Minibinder substitutions against an anti-sigma factor antagonist

The target was an anti-sigma factor antagonist from an Acidobacteriota bacterium, possibly a single domain of the protein.

Target sequence: MGSQTMPLEITQRETNGIYLLALKGRLVLGQENGGLLAMTDNLLASGATRIVINLEQVNYVDSAGLGALIEIHRKTKAKGGGLKLCNLGPNLRRALEIARLLPIFETCPTETAAVASF

Starting binder: SEEEEEEEEEVEEAVAELLRRIIDEGVSDEEVIRILEEIIEILLDAGNYEAAEVFLSILKFIEGQ

Nothing was measured in the lab: every structure and outcome here is a computed prediction.

1. Owing to D24W, L43A and I58Q, the predicted complex weakened greatly. Binder D24 had formed a salt bridge with target K77, and binder I58, in helix 3, had rested against target S63, G67 and I70. Binder L43 had made no lasting contact. The mutant could not be placed reliably. Losing the charge pair or putting a polar amide on a nonpolar patch could have been responsible, but the substitutions were not separated.

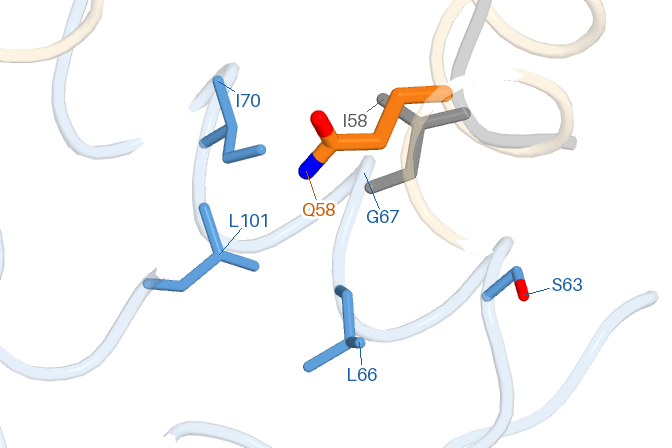
I58Q, overlaid on the earlier pose near target S63, G67 and I70, with the old side chain gray, the new one orange and target residues blue. In every panel, a dashed line is a polar contact in that particular model; the discussion ignores those that don't recur across predictions.

2. The binder was altered by L19R, D29W and N48S. Its predicted grip was thereby loosened sharply. Binder L19, in helix 1, had lain against target L101 and I104, binder D29 had paired with target R74, and binder N48 had only grazed target R100. No dependable pose emerged. Arginine is a poor match for such hydrophobic partners, though its share of the loss was unknown.

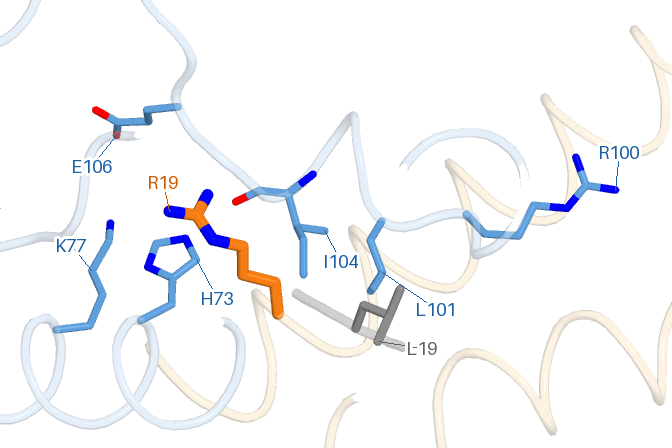
L19R, overlaid on the earlier pose near target L101 and I104.

3. Against the running best, still the starting design, the D29L mutant lost heavily on predicted affinity. Leucine could not replace the salt bridge from this helix 2 position to target R74, and the binding mode became uncertain. The starting interface may have relied on that charge pair.

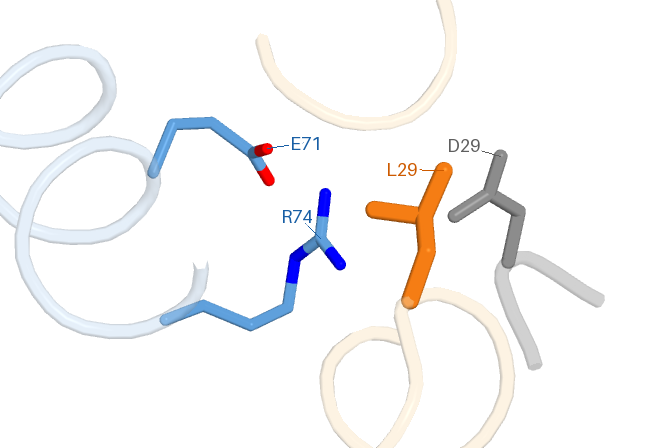
D29L beside target E71 and R74.

4. The model suggested that I23Y left affinity far lower than before. Binder I23 had nestled among target H73, K77 and I104. The larger, flatter tyrosine may have been hard to accommodate there, but without a trustworthy pose this remained a guess.

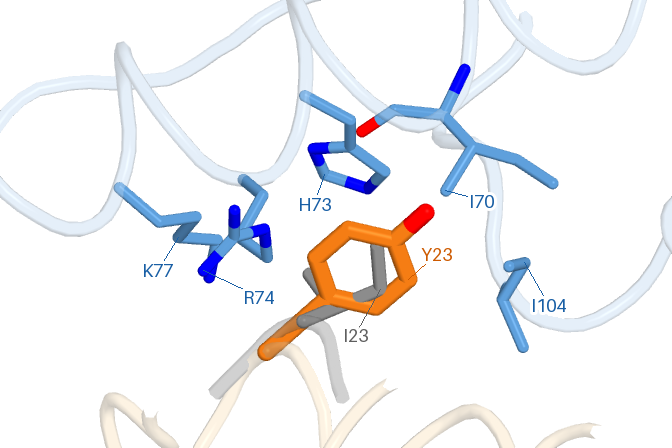
I23Y, overlaid on the earlier pose near target H73, K77 and I104.

5. Introduced into the binder, S57G gave a greatly improved predicted affinity. Serine and glycine alike only brushed target S63. Elsewhere, binder V54 gained a backbone hydrogen bond with target S63, and binder I22 came against target R74. Glycine usually destabilizes helices, but here removing the side chain may have let helix 3 settle closer to the target. This mutant became the running best.

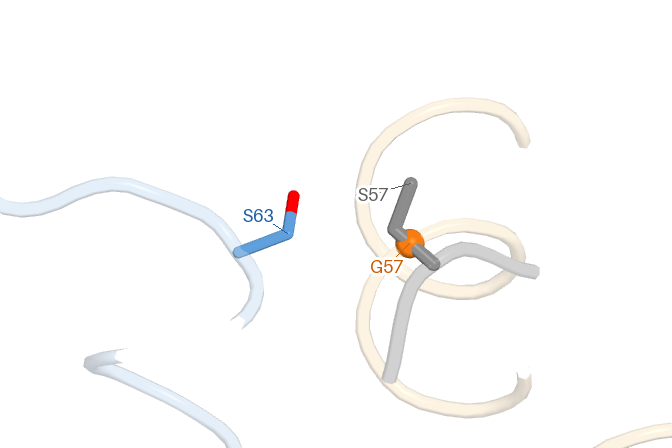
S57G beside target S63.

6. Owing to I62F, the modelled complex strengthened. Near the end of binder helix 3, isoleucine had reached only target E71, whereas phenylalanine also covered target G67 and I70. A flat ring can lie close to a helix where glycine leaves room, which probably outweighed the loss of contact between binder I22 and target R74. I62F was carried forward.

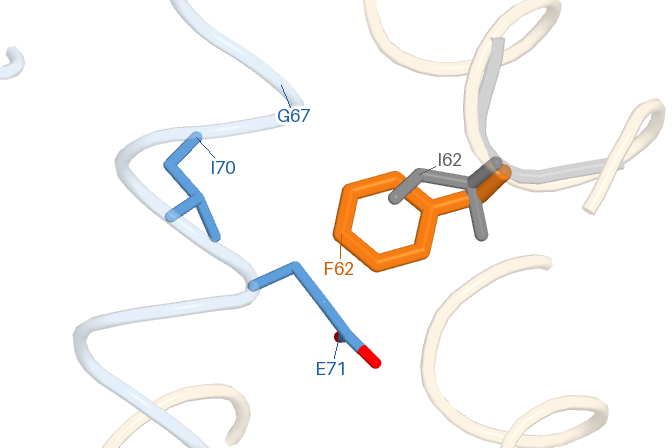
I62F with target G67, I70 and E71.

7. The binder was altered by F61E, and its predicted hold became much looser. The binder's phenylalanine had spanned target L37, A64, G67 and A68, while glutamate kept only A64. That patch offers nonpolar surface and no positive partner for a carboxylate, so it apparently needed the hydrophobic ring.

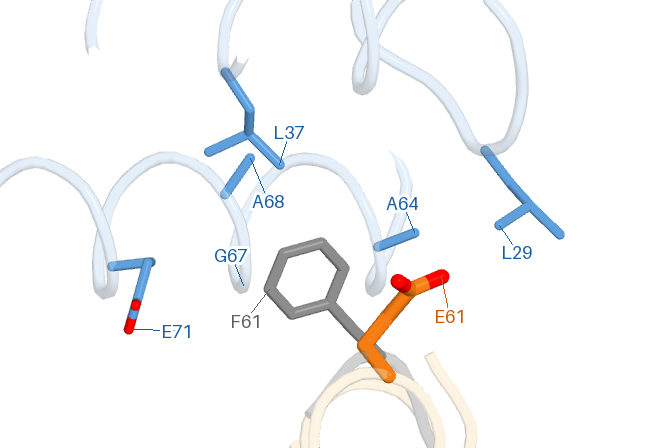
F61E with target L37, A64, G67 and A68.

8. Against the running best, the R20F mutant roughly tied on predicted affinity. Binder R20 had skimmed target I104, and phenylalanine settled against both P103 and I104. However, binder F62 lost touch with target G67, so gain and loss may have cancelled. R20F was not kept.

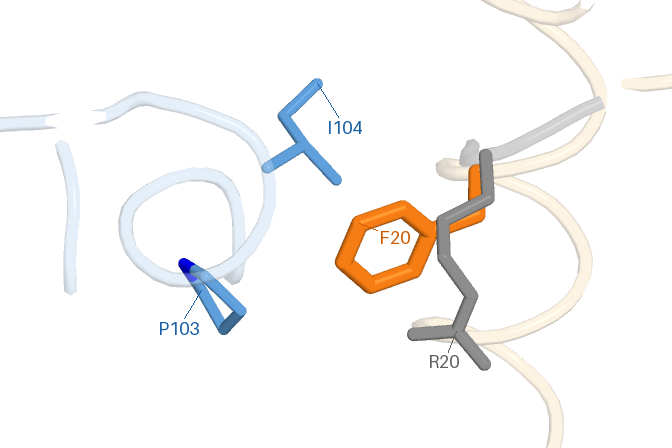
R20F beside target P103 and I104.

9. The model suggested that A16I, F55Y and G64A together raised affinity. Binder A16 had hardly reached target I104, whereas the larger isoleucine made a hydrophobic contact with target P103. Binder F55 had leaned on target A99 and L101. Tyrosine gave up L101 but stayed against A99 and hydrogen-bonded to its backbone, presumably through the hydroxyl. Binder V54 lost its own contact with target A99. Binder position 64 stayed clear of the target, although alanine may have steadied the helix end. No substitution could be credited alone, and all three entered the running best.

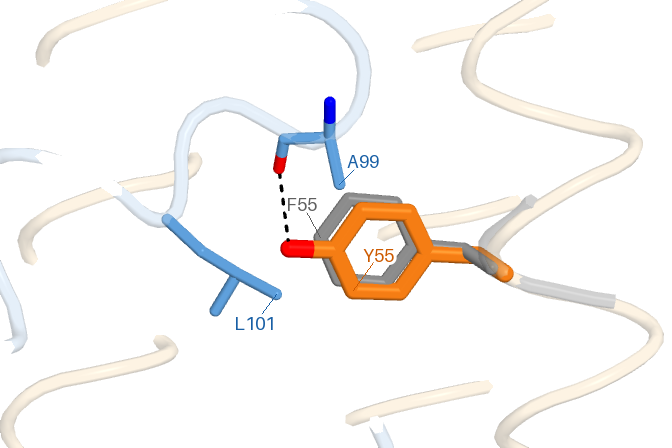
F55Y beside target A99 and L101.

10. Introduced together, I22V, D24E and I58F severely compromised predicted affinity. Binder V22 rested on target R74, which isoleucine had only grazed, while binder E24 lost the salt bridge to target K77 despite keeping the charge. Binder F58 retained target S63, L66 and I70 and added A99 and L101. Yet the hydrogen bond from binder V54 to target S63 disappeared, as did the contact of binder F62 with target G67. The bulkier ring may have shifted helix 3, though the other substitutions could also have contributed.

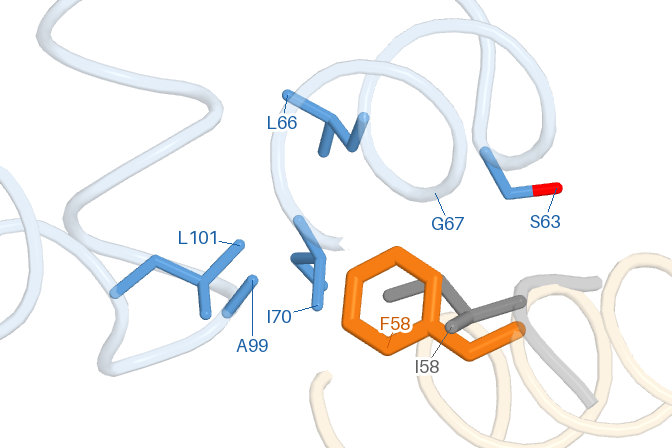
I58F among target S63, L66, I70, A99 and L101.

11. With V54I, the predicted complex stayed about as strong as before. The binder's backbone hydrogen bond with target S63 survived, the longer side chain reached target I98, and binder I58 picked up target G67. Either branched side chain seemed to fit, and the running best kept valine.

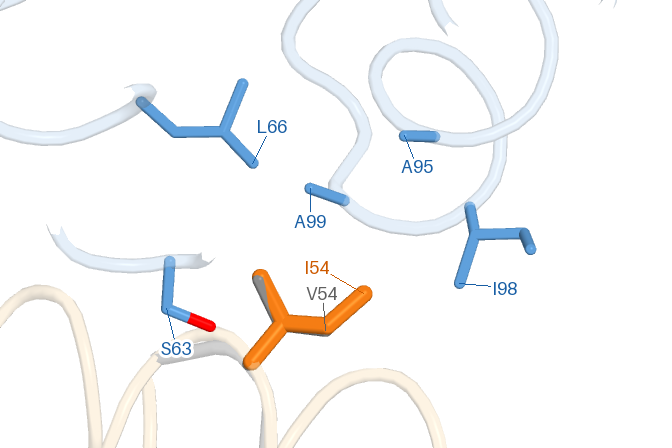
V54I near target S63 and I98.

12. The binder was altered by R20A, I23R and D29W. Its modelled grip was thereby loosened. Binder A20 could not reach target I104 as arginine had. Binder R23 kept I104 and made a backbone hydrogen bond with target H73, but no longer nestled against H73 and K77. Binder W29 merely brushed target R74, giving up the salt bridge along with an unfavorable approach to target E71. Binder I16 also left target P103, and binder D24 left target K77. New contacts from binder L19 to target R100 and binder I22 to target H73 apparently did not compensate.

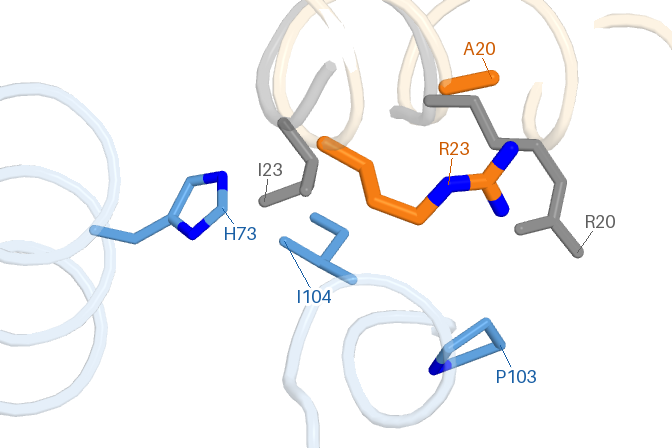
I23R and R20A near target H73, P103 and I104, with the old binder overlaid on the new pose.

13. Against the running best, the mutant carrying L19M, I23Y and A51K lost heavily on predicted affinity. Binder M19 kept target I104 but not L101. Binder Y23 exchanged target K77 for I70 and F105 and made a backbone hydrogen bond with H73. Binder A51 had grazed target I98, whereas lysine put a positive charge near target R100, a likely repulsion. Binder I22 gained a backbone hydrogen bond with target R74, but binder I16, E50 and F62 lost target P103, I98 and G67, respectively. Tyrosine 23 had been harmful alone in mutant 4, though its part here was not isolated.

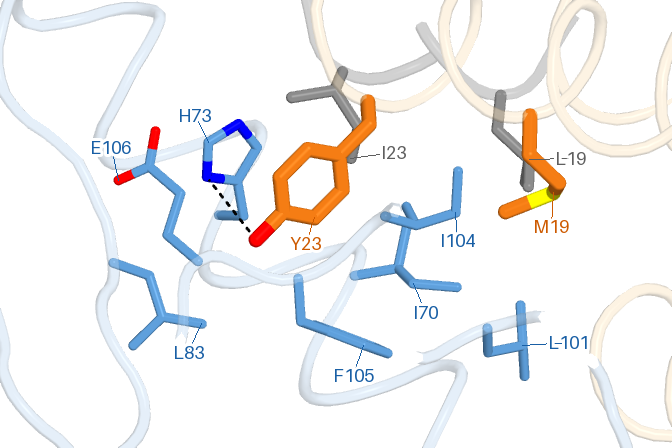
I23Y and L19M near target I70, H73, L101, I104 and F105.

14. The model suggested that E12R left affinity about where it was. Both side chains lay against target R100. The salt bridge that binder E12 made in the starting design was already absent from the running best, which may explain why reversing the charge mattered so little. E12R was not adopted.

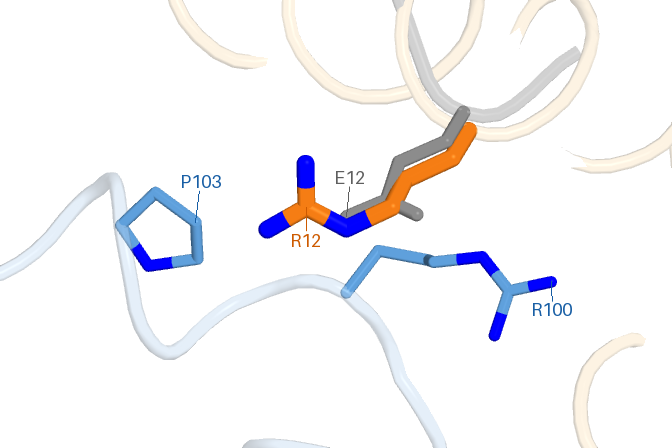
E12R near target R100 and P103.

15. Introduced into the binder, D29M gave a roughly conserved predicted affinity. Aspartate had paired with target R74 while sitting close to the like-charged target E71, and methionine touched both only lightly. Attraction and repulsion may have been removed together. The contrast with D29L could reflect methionine's flexibility or an interface now better supported elsewhere. The running best kept D29.

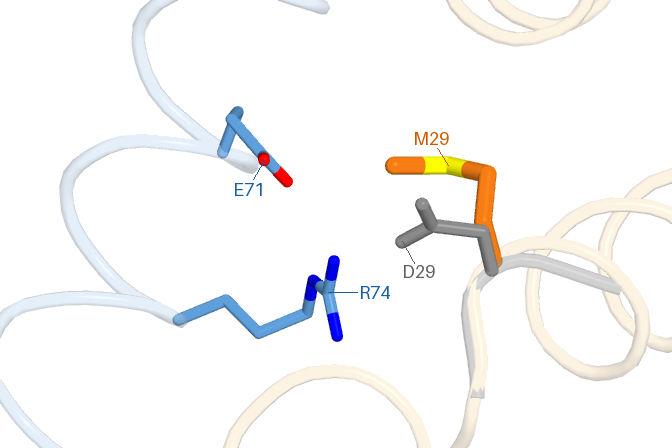
D29M beside target E71 and R74.

16. With I23L, the modelled complex held about as well as before. Leucine kept target H73 and I104, traded K77 for I70 and F105, and made a backbone hydrogen bond with H73. Binder I22 and D24 gained hydrogen bonds with target R74 and H73, respectively, and binder L19 reached target R100, while binder F62 lost target G67. Leucine's contacts matched those of tyrosine in mutant 13, so those contacts alone did not explain the outcomes. I23L was not kept.

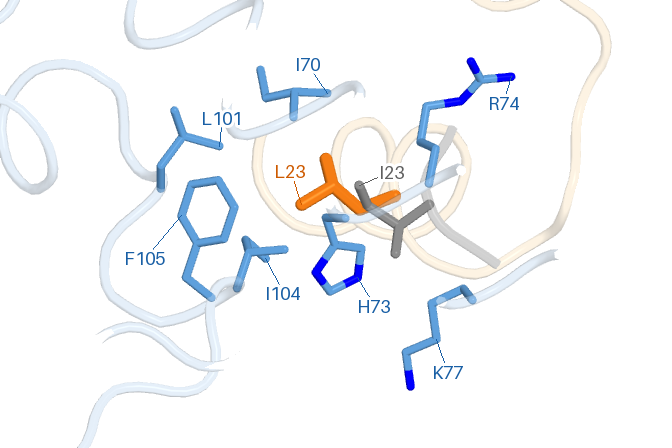
I23L among target I70, H73, K77, I104 and F105.

17. The binder was altered by I16L, D24N and Y55R, and its predicted grip slackened greatly. Binder L16 still met target P103, but neutral N24 could not keep the salt bridge to target K77. Binder R55 hydrogen-bonded to the backbone of target A99 and R100 and lay against L101 instead of A99. Binder V54 and I58 regained target A99 and G67, respectively, but V54 lost its hydrogen bond to target S63 and binder F62 slipped off target G67. The missing charge pair or a shifted helix 3 could have accounted for the drop.

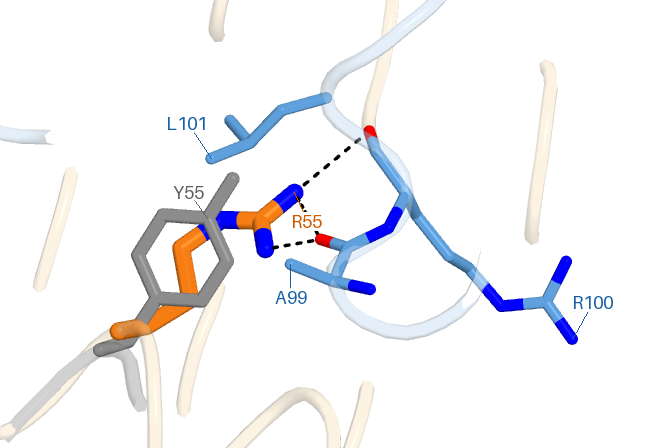
Y55R beside target A99, R100 and L101.

The best design overall was mutant 9, which carried A16I, F55Y, S57G, I62F and G64A. It had a confidently modelled interface and was predicted to bind far better than the starting design.

Final binder: SEEEEEEEEEVEEAVIELLRRIIDEGVSDEEVIRILEEIIEILLDAGNYEAAEVYLGILKFFEAQ

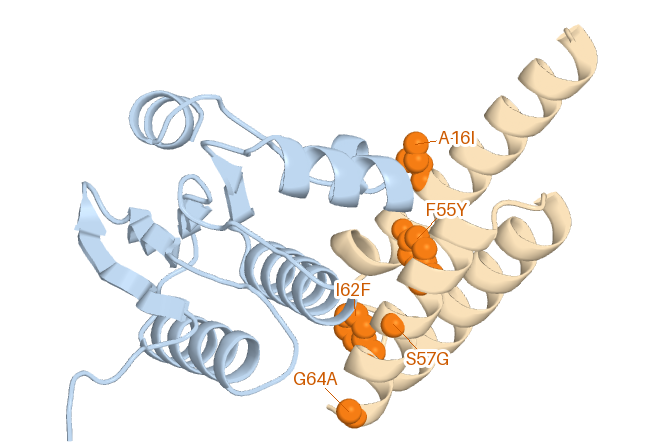
The final complex, with the target pale blue, the binder pale orange and side chains that differ from the start as orange spheres.

The predictions favored a closely fitted hydrophobic face on binder helix 3. That meant phenylalanine at 61 over target L37, A64, G67 and A68, phenylalanine at 62 over target G67, I70 and E71, and glycine at 57 beside target S63. Isoleucine remained at binder 58, and either valine or isoleucine suited 54. On helix 1, they favored aliphatic residues, with leucine at 19 and isoleucine or leucine at 23, against the target surface around H73, L101 and I104. Binder I16 and Y55, facing target P103 and A99, were supported only as a group with the binder's A64.

The best design also paired binder D24 with target K77 and binder D29 with target R74. Every mutant that replaced D24 fared much worse in the model, though always with other substitutions present. Methionine at binder 29 was tolerated in the improved design, as were arginine at 12 and phenylalanine at 20. The predictions argued most directly against glutamate at binder 61 and, in the starting design, tyrosine at 23 and leucine at 29. With less certainty, they disfavored a polar or bulkier residue at 58 and positive charges at 19, 23, 51 and 55. Added contacts alone were no guarantee of higher predicted affinity.